# Fitting a nanobody to an Mce-related protein

How can a binder cover exposed hydrocarbon while satisfying the charges and backbone groups beside it? That is the problem posed by this site on a cell entry (Mce) related family protein from Streptomycetaceae. The binder is a 116-residue nanobody.

Target: MNANPFNLRVIEEFRANGGAVGGEFAGTPLLLLTTRGARSGELRTTPLVYLPDADGRPHVFALNGGAPVAPAWYHNLRAHPESLRVELGGDAFPARAVEVTDPAEYEELWRRQTAAEPKFAAFRERAGRAIPVVRLERRG

Starting binder: QLQLVESGGGLVQAGGSMRLSCAASGTIYGYVMGWHRQAPGKQRELVAKIEDDYLYYDDSVKGRFTISRDNTKNTVYLQMNSLKVEDTAVYYCAAVSEIRQDLTYWGQGTQVTVSS

This is the structural model for those sequences.
């Protein structure tokens, strides 16, 4: 099993509580994103902080703590876009990844994310790259 | 709160090798582990990181440095070969939360000095 024990505990709590996770994640909007490893081909489920838009569609930021490279889940998503699943609240669905490319929409999502978590602004600057913002939509 | 403690630094001649260790106070699963360095008067920079199947190295260290981890010991290593005077810096271990990408824990740093 290609499972992370720390993530497994968060996943278990997420599923047991309709998407809520306590402790360091209390009050934090989380979803579970399942991707297929770009190199391994194995499925991996990662809990992620997300930002809903006005229609409730979730967005995830490929920030990676301000690192100059995107996180693994983004690379997996690009390599195997057909293998995505999302769990949100008590719902689970196959997903499509839509990278937000419209400049006005992209900057509005960043404005809202930074208002919610101010440290995002500094990490965005530190990264030295355009940070992908990915909308996760139901597929089919 | 995850605590990180680096060790293995010191003085080494140019061309030499050194291995740094970073011991974590708890599981390193769920974190992107990395090594950063800060030379005097410069900003802290990412040297190497390890995330699942992905390894990243700064261009200045590719082919010379190797990051690895032992998940059973909650320890991350940086093997540094063919050291140059330019590698002189304080080296910091970092853990970035995979879930909260803005959450980072830092070690206290270990000094690496490469003499000519």
């Amino acid at each position: 099993m290609n499972a992370n024990p720390f993530n497994l505990r968060v996943i278990e709590e997420f599923r047991a509580n309709g998407g809520a996770v306590g402790g360091e994640f209390a009050g934090t909007p989380l979803l579970l994103l399942t991707t297929r490893g770009a190199r391994s081909g194995e499925l991996r489920t990662t809990p992620l902080v997300y930002l809903p838009d006005a229609d409730g569609r979730p967005h995830v930021f490929a920030l990676n703590g301000g690192a100059p490279v995107a996180p693994a889940w983004y690379h997996n998503l690009r390599a195997h876009p057909e293998s995505l699943r999302v769990e949100l609240g008590g719902d689970a669905f196959p997903a499509r990844a839509v990278e937000v490319t419209d400049p006005a929409e992209y900057e509005e999502l960043w404005r809202r994310q930074t208002a919610a978590e101010p440290k995002f602004a500094a990490f965005r600057e530190r990264a030295g790259r355009a940070i992908p913002v990915v909308r996760l939509e139901r597929r089919g | 709160q995850l605590q990180l403690v680096e060790s293995g630094g010191g003085l080494v001649q140019a061309g030499g090798s050194m291995r740094l260790s970073c011991a974590a106070s708890g599981t390193i699963y769920g974190y992107v582990m990395g090594w950063h360095r800060q030379a005097p008067g410069k900003q802290r920079e990412l040297v190497a990181k390890i995330e699942d199947d992905y390894l990243y190295y700064d261009d200045s260290v590719k082919g010379r440095f190797t990051i690895s981890r032992d998940n059973t010991k909650n320890t991350v290593y940086l093997q540094m070969n063919s050291l140059k005077v330019e590698d002189t810096a304080v080296y910091y271990c970092a853990a970035v939360s995979e879930i909260r990408q803005d959450l980072t824990y830092w070690g206290q740093g270990t000094q690496v000095t490469v003499s000519s």

All structures and binding outcomes here are predictions, with no measurements behind them. Numbering runs sequentially along each chain and follows no antibody scheme. Each variant is made from, and compared with, the best design so far, called the baseline.

## The CDR2 and CDR3 loops

Problem: Binder Tyr54 rests against target Ala72 and His75 and hydrogen-bonds to Asn76. What verdict would you give Y54D?

Solution: Neutral; predicted binding is about flat, and the baseline stays. The ring may be dispensable, but no reliable pose shows how aspartate is accommodated.

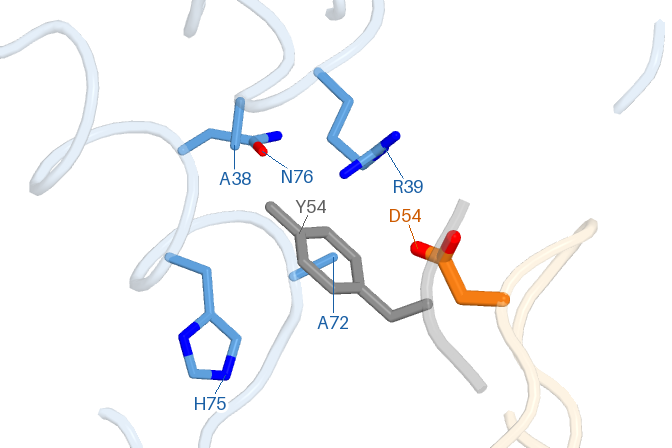
Y54D, with the old side chain gray, the new one orange, and target residues including Ala72, His75 and Asn76 blue. Dashes in these pictures mark polar contacts in a single prediction; the description keeps to bonds found in a majority of the models.

Problem: Binder Ile99 nestles among target Phe6, Val10, Phe25 and Pro47, with a backbone-to-backbone hydrogen bond to Val49. Is the I99L variant a stronger binder?

Solution: No, it is predicted to be weaker, so Ile99 stays. The pose is uncertain, but since these side chains are isomers, the branch position probably matters.

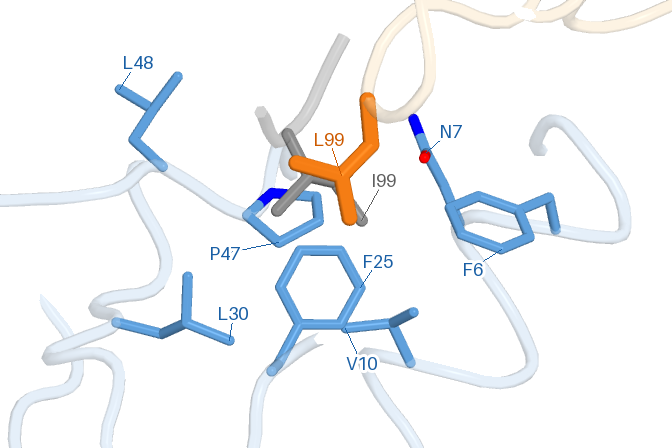
I99L among target Phe6, Val10, Phe25 and Pro47.

Problem: Binder Asp52 lies against target Arg44 in a salt bridge. After D52N, does binding go down?

Solution: No, predicted binding stays roughly level, and Asp52 is retained. The new geometry is unclear, though the result suggests that this charge contributes little.

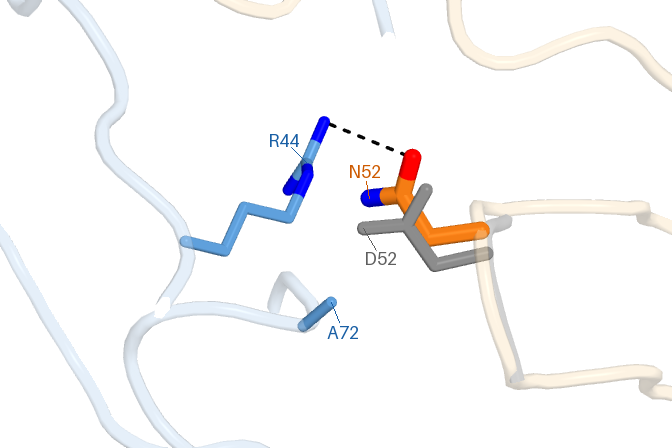
D52N with target Arg44 and Ala72.

Problem: Binder Tyr56 covers target Pro68 and Val69, while binder Arg100 touches target Phe25 and forms a salt bridge with Glu117. After Y56V/R100Y, does the nanobody bind more or less avidly?

Solution: Less avidly, the prediction suggests, and both mutations are dropped. No dependable structure emerges; losing the ring at 56, the charge at 100, or both could be responsible.

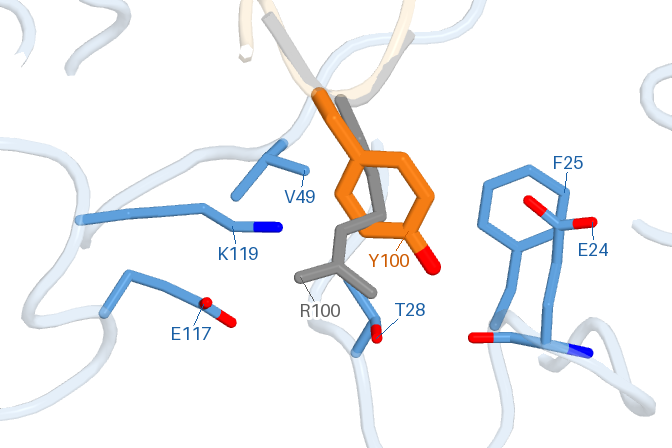
R100Y with target Glu24, Phe25 and Glu117.

Problem: Binder Ile99 sits in the hydrophobic cluster around target Phe6 and Phe25. What verdict would you give I99Y?

Solution: Unfavourable; predicted binding goes down, and isoleucine remains. Tyrosine cannot be placed with confidence, but its large, hydroxyl-tipped ring may fit the cluster poorly.

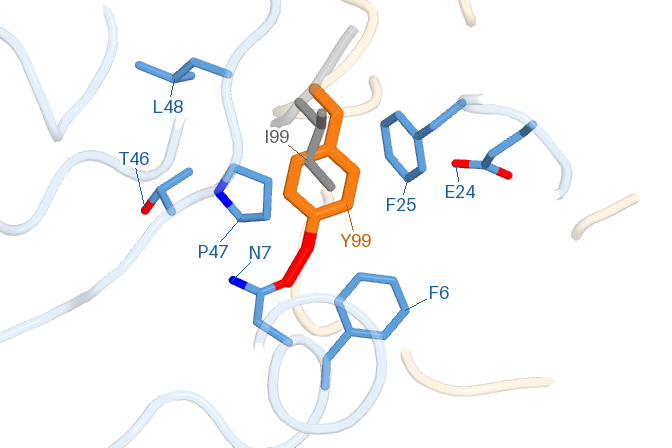
I99Y with target Phe6, Phe25 and Pro47.

## CDR1 and the target's amino terminus

Problem: The backbone of binder Gly30 hydrogen-bonds to target Asn4. Is the G30L variant a stronger binder?

Solution: No, it is modelled as weaker and is set aside. Its pose is unresolved. A side chain here might crowd the target or restrict a backbone shape that glycine permits.

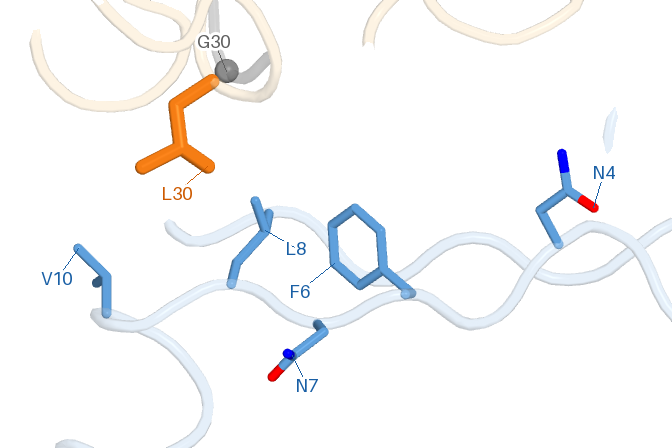
G30L with target Asn4, Phe6 and Asn7.

Problem: Binder Tyr29 leans on target Asn4 and Pro5. After Y29I, does binding go down?

Solution: Yes, predicted binding falls, so the baseline holds. Isoleucine's branch next to the backbone may suit this loop poorly, although there is no trustworthy pose to check.

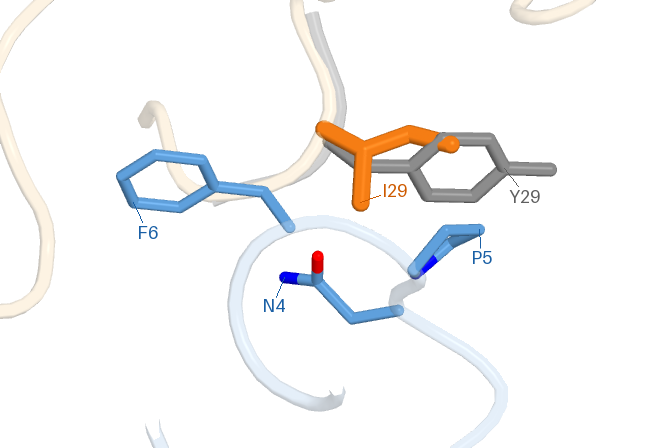
Y29I beside target Asn4, Pro5 and Phe6.

## Polar contacts in CDR2 and CDR3

Problem: In CDR2, binder Asp53 hydrogen-bonds through its backbone to target Arg39. After D53E, does the nanobody bind more or less avidly?

Solution: More avidly, by prediction, and D53E enters the baseline. Glu53 lies along target Arg39 and hydrogen-bonds to that residue's backbone and to Ser40. The extra methylene probably lets the same charge reach this loop.

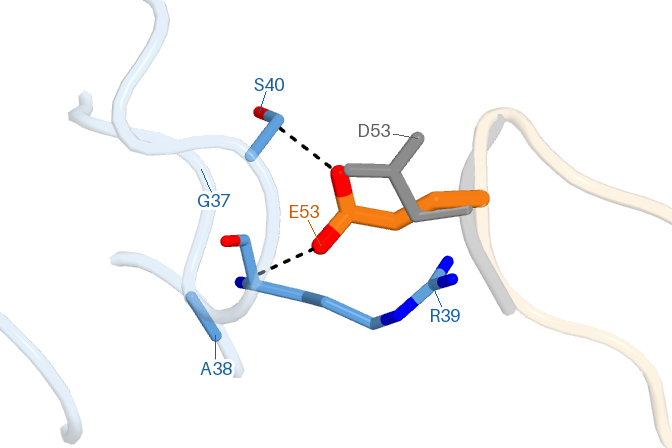
D53E beside target Gly37, Ala38, Arg39 and Ser40.

Problem: In CDR3, binder Glu98 hydrogen-bonds to target Asn7. What verdict would you give E98Q?

Solution: Favourable; computed binding goes up, and E98Q is kept. Gln98 only grazes target Asn4, Asn7, Pro47 and Leu48, so contacts do not explain the gain. A neutral amide may cost less to withdraw from water.

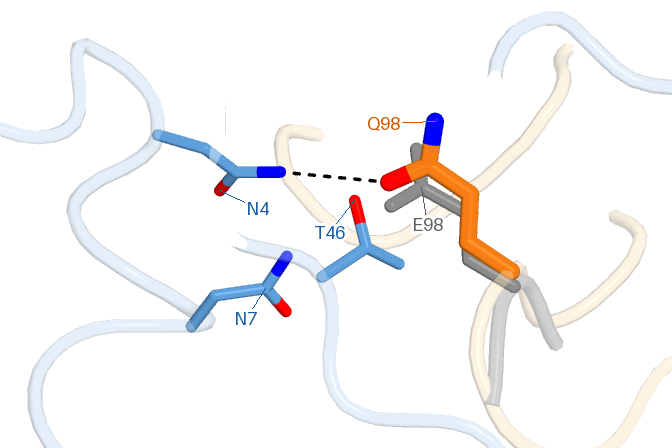
E98Q with target Asn4, Asn7 and Thr46.

Problem: In CDR2, binder Glu51 touches target Pro71 and Ala72, hydrogen-bonding to the latter's backbone, and binder Tyr56 covers target Pro68 and Val69. Is the E51I/Y56L variant a stronger binder?

Solution: No, it is predicted to be weaker and is discarded. The pose shifts: Ile51 meets target Asn64 and Ala67, while Leu56 merely brushes target residues 66 to 68. Binder Tyr31 gains contacts with target Phe6 and Glu24, binder Leu46 trades target Pro68 for Arg126, and binder Lys49 and Asp52 lose packing. Either mutation might remove an anchor for CDR2.

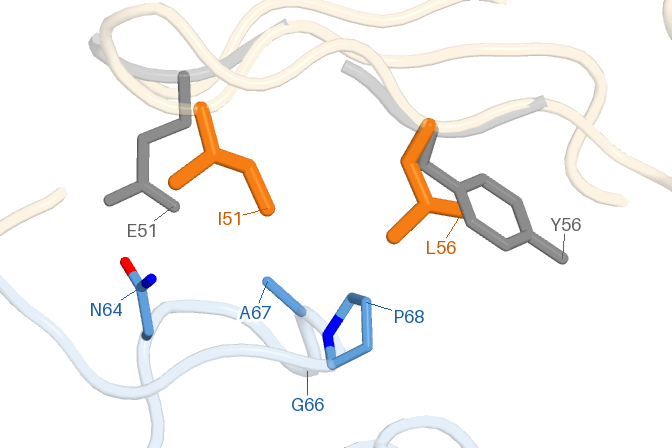
E51I/Y56L, with the old binder laid onto the new pose, near target Asn64, Ala67 and Pro68.

## CDR3 and CDR1 across the site

Problem: Binder Ile99 occupies the cluster around target Phe25. Binder Gln101 hydrogen-bonds through its side chain to the backbones of target Phe61, Leu63 and Asn64, and through its backbone to Gly65. After I99M/Q101L, does binding go down?

Solution: Yes, predicted binding drops sharply, and neither mutation is kept. No convincing pose results. Leucine cannot make glutamine's side-chain hydrogen bonds and methionine lacks isoleucine's shape, so both may contribute.

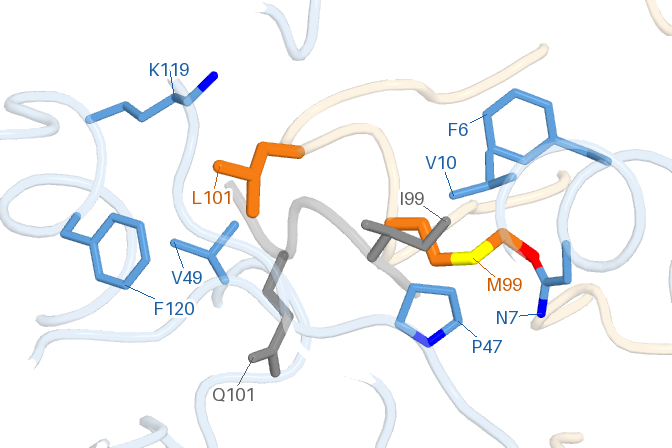
I99M/Q101L with target Phe6, Val10, Val49 and Phe120.

Problem: Binder Asp102 contacts target Phe120 and Phe123, close to Glu117. After D102M, does the nanobody bind more or less avidly?

Solution: More avidly in the model, making this the baseline. Met102 still contacts both rings, and removing a negative charge near Glu117 plausibly relieves repulsion. Binder Ile99 and Leu103 gain packing against target Leu48 and Phe123, respectively. Binder Gln101 reaches target Pro71 but loses its Phe61 bond and Leu63 packing.

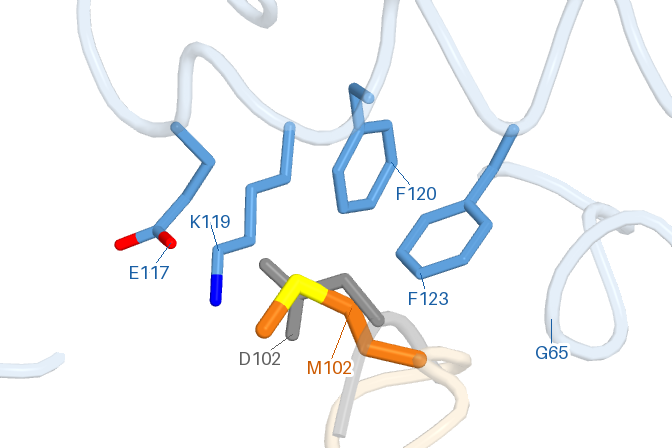
D102M with target Glu117, Phe120 and Phe123.

Problem: Binder Tyr29 rests on target Asn4 and Pro5, and binder Met102 on target Phe120 and Phe123. What verdict would you give Y29D/M102T?

Solution: Favourable; predicted binding rises, and both mutations carry forward. Asp29 keeps tyrosine's partners and adds a backbone hydrogen bond to target Asn4. Thr102 touches both rings and hydrogen-bonds to target Glu117, which seems to suit this mixed surface. Some packing shifts elsewhere, binder Arg100 bonds to target Thr28, and binder Gln101 regains its Phe61 bond. Neither mutation can be credited alone.

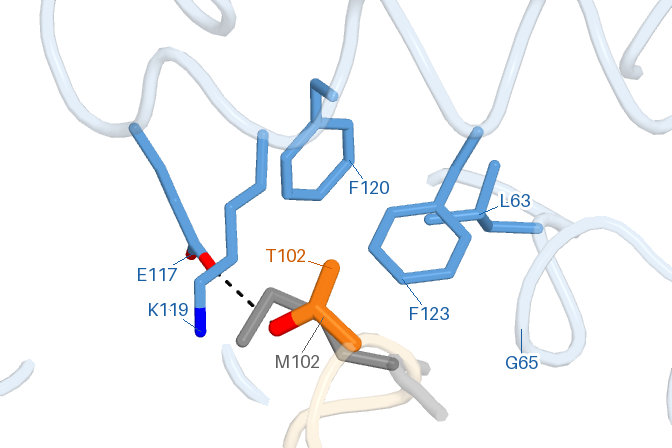
M102T with target Glu117, Phe120 and Phe123.

Problem: Binder Gly30 now only skims target Asn4 and Asn7, as binder Val32 does target Asn64. Is the G30E/V32T variant a stronger binder?

Solution: No, it is computed to be weaker, and the baseline stands. Glu30 presses against target Phe6 and Asn7, while Thr32 hardly reaches Asn64. Together with G30L, this suggests a preference for glycine, though V32T may share the blame.

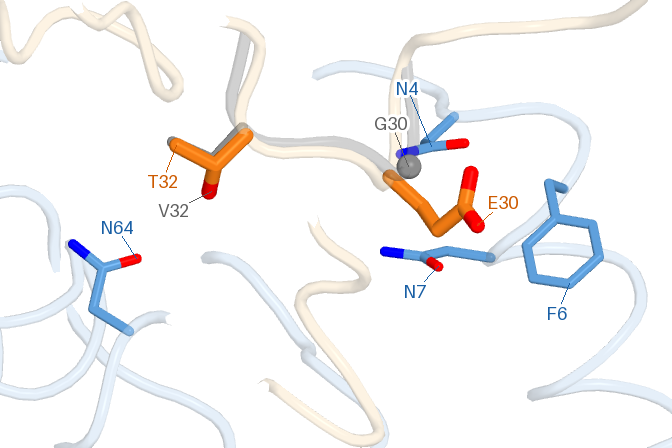
G30E/V32T with target Asn4, Phe6, Asn7 and Asn64.

Problem: Binder Val32 lightly touches target Asn64, and binder Thr104 has no lasting target contact. After V32A/T104I, does binding go down?

Solution: No, predicted binding goes up, and both mutations are kept. Ala32 remains marginal, while Ile104 settles against target Gly65 and Phe123. Binder Tyr54 gains a bond to the target's Ala38 backbone, binder Thr102 meets target Lys119, and binder Arg100 leaves target Phe25. Added hydrophobic contact is a plausible cause, but the mutations are not tested separately.

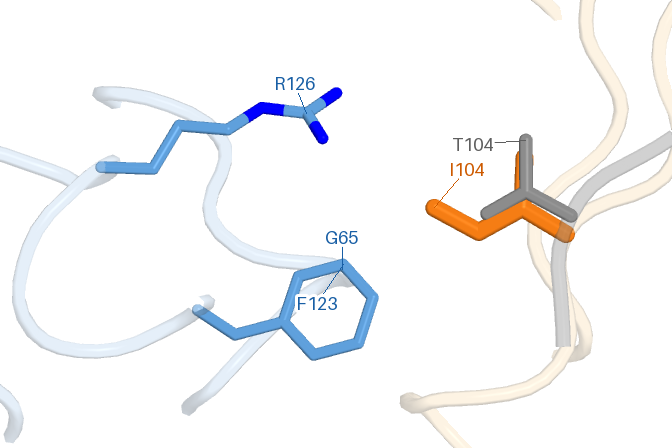
T104I with target Gly65, Phe123 and Arg126.

## The whole interface

The best design carries Y29D/V32A/D53E/E98Q/D102T/T104I and is predicted to bind far better than the start.

Its sequence: QLQLVESGGGLVQAGGSMRLSCAASGTIDGYAMGWHRQAPGKQRELVAKIEDEYLYYDDSVKGRFTISRDNTKNTVYLQMNSLKVEDTAVYYCAAVSQIRQTLIYWGQGTQVTVSS

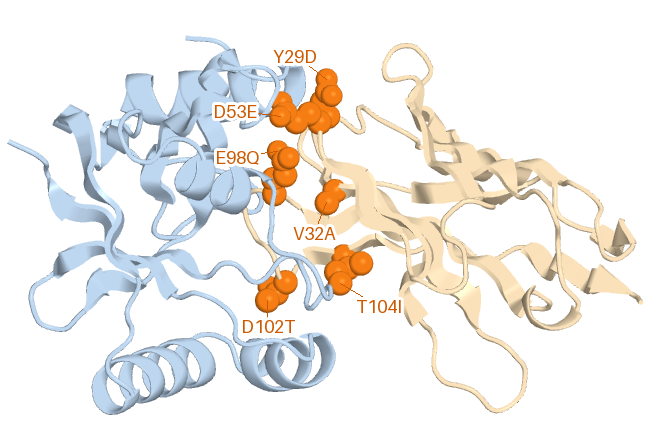
The final complex, with the target pale blue, the binder pale orange, and side chains that differ from the start as orange spheres.

The predictions favour an interface centred on CDR3: isoleucine at 99 for the hydrophobic cluster, glutamine at 101 for exposed target backbone, and a neutral amide at 98. Position 102 prefers an uncharged side chain beside target Glu117 and the phenylalanines. The best design has threonine there and isoleucine at 104, along with Asp29 and Ala32 in CDR1, though all four arrive in paired mutations.

In CDR2, the predictions favour glutamate at 53 to reach the target's Arg39 loop, while positions 52 and 54 each tolerate the substitution tried. Paired mutations tentatively support keeping binder Glu51, Tyr56, Arg100 and Gln101. The predictions argue against reshaping Ile99, adding a side chain at Gly30, placing isoleucine at 29, or leaving a negative charge at 102.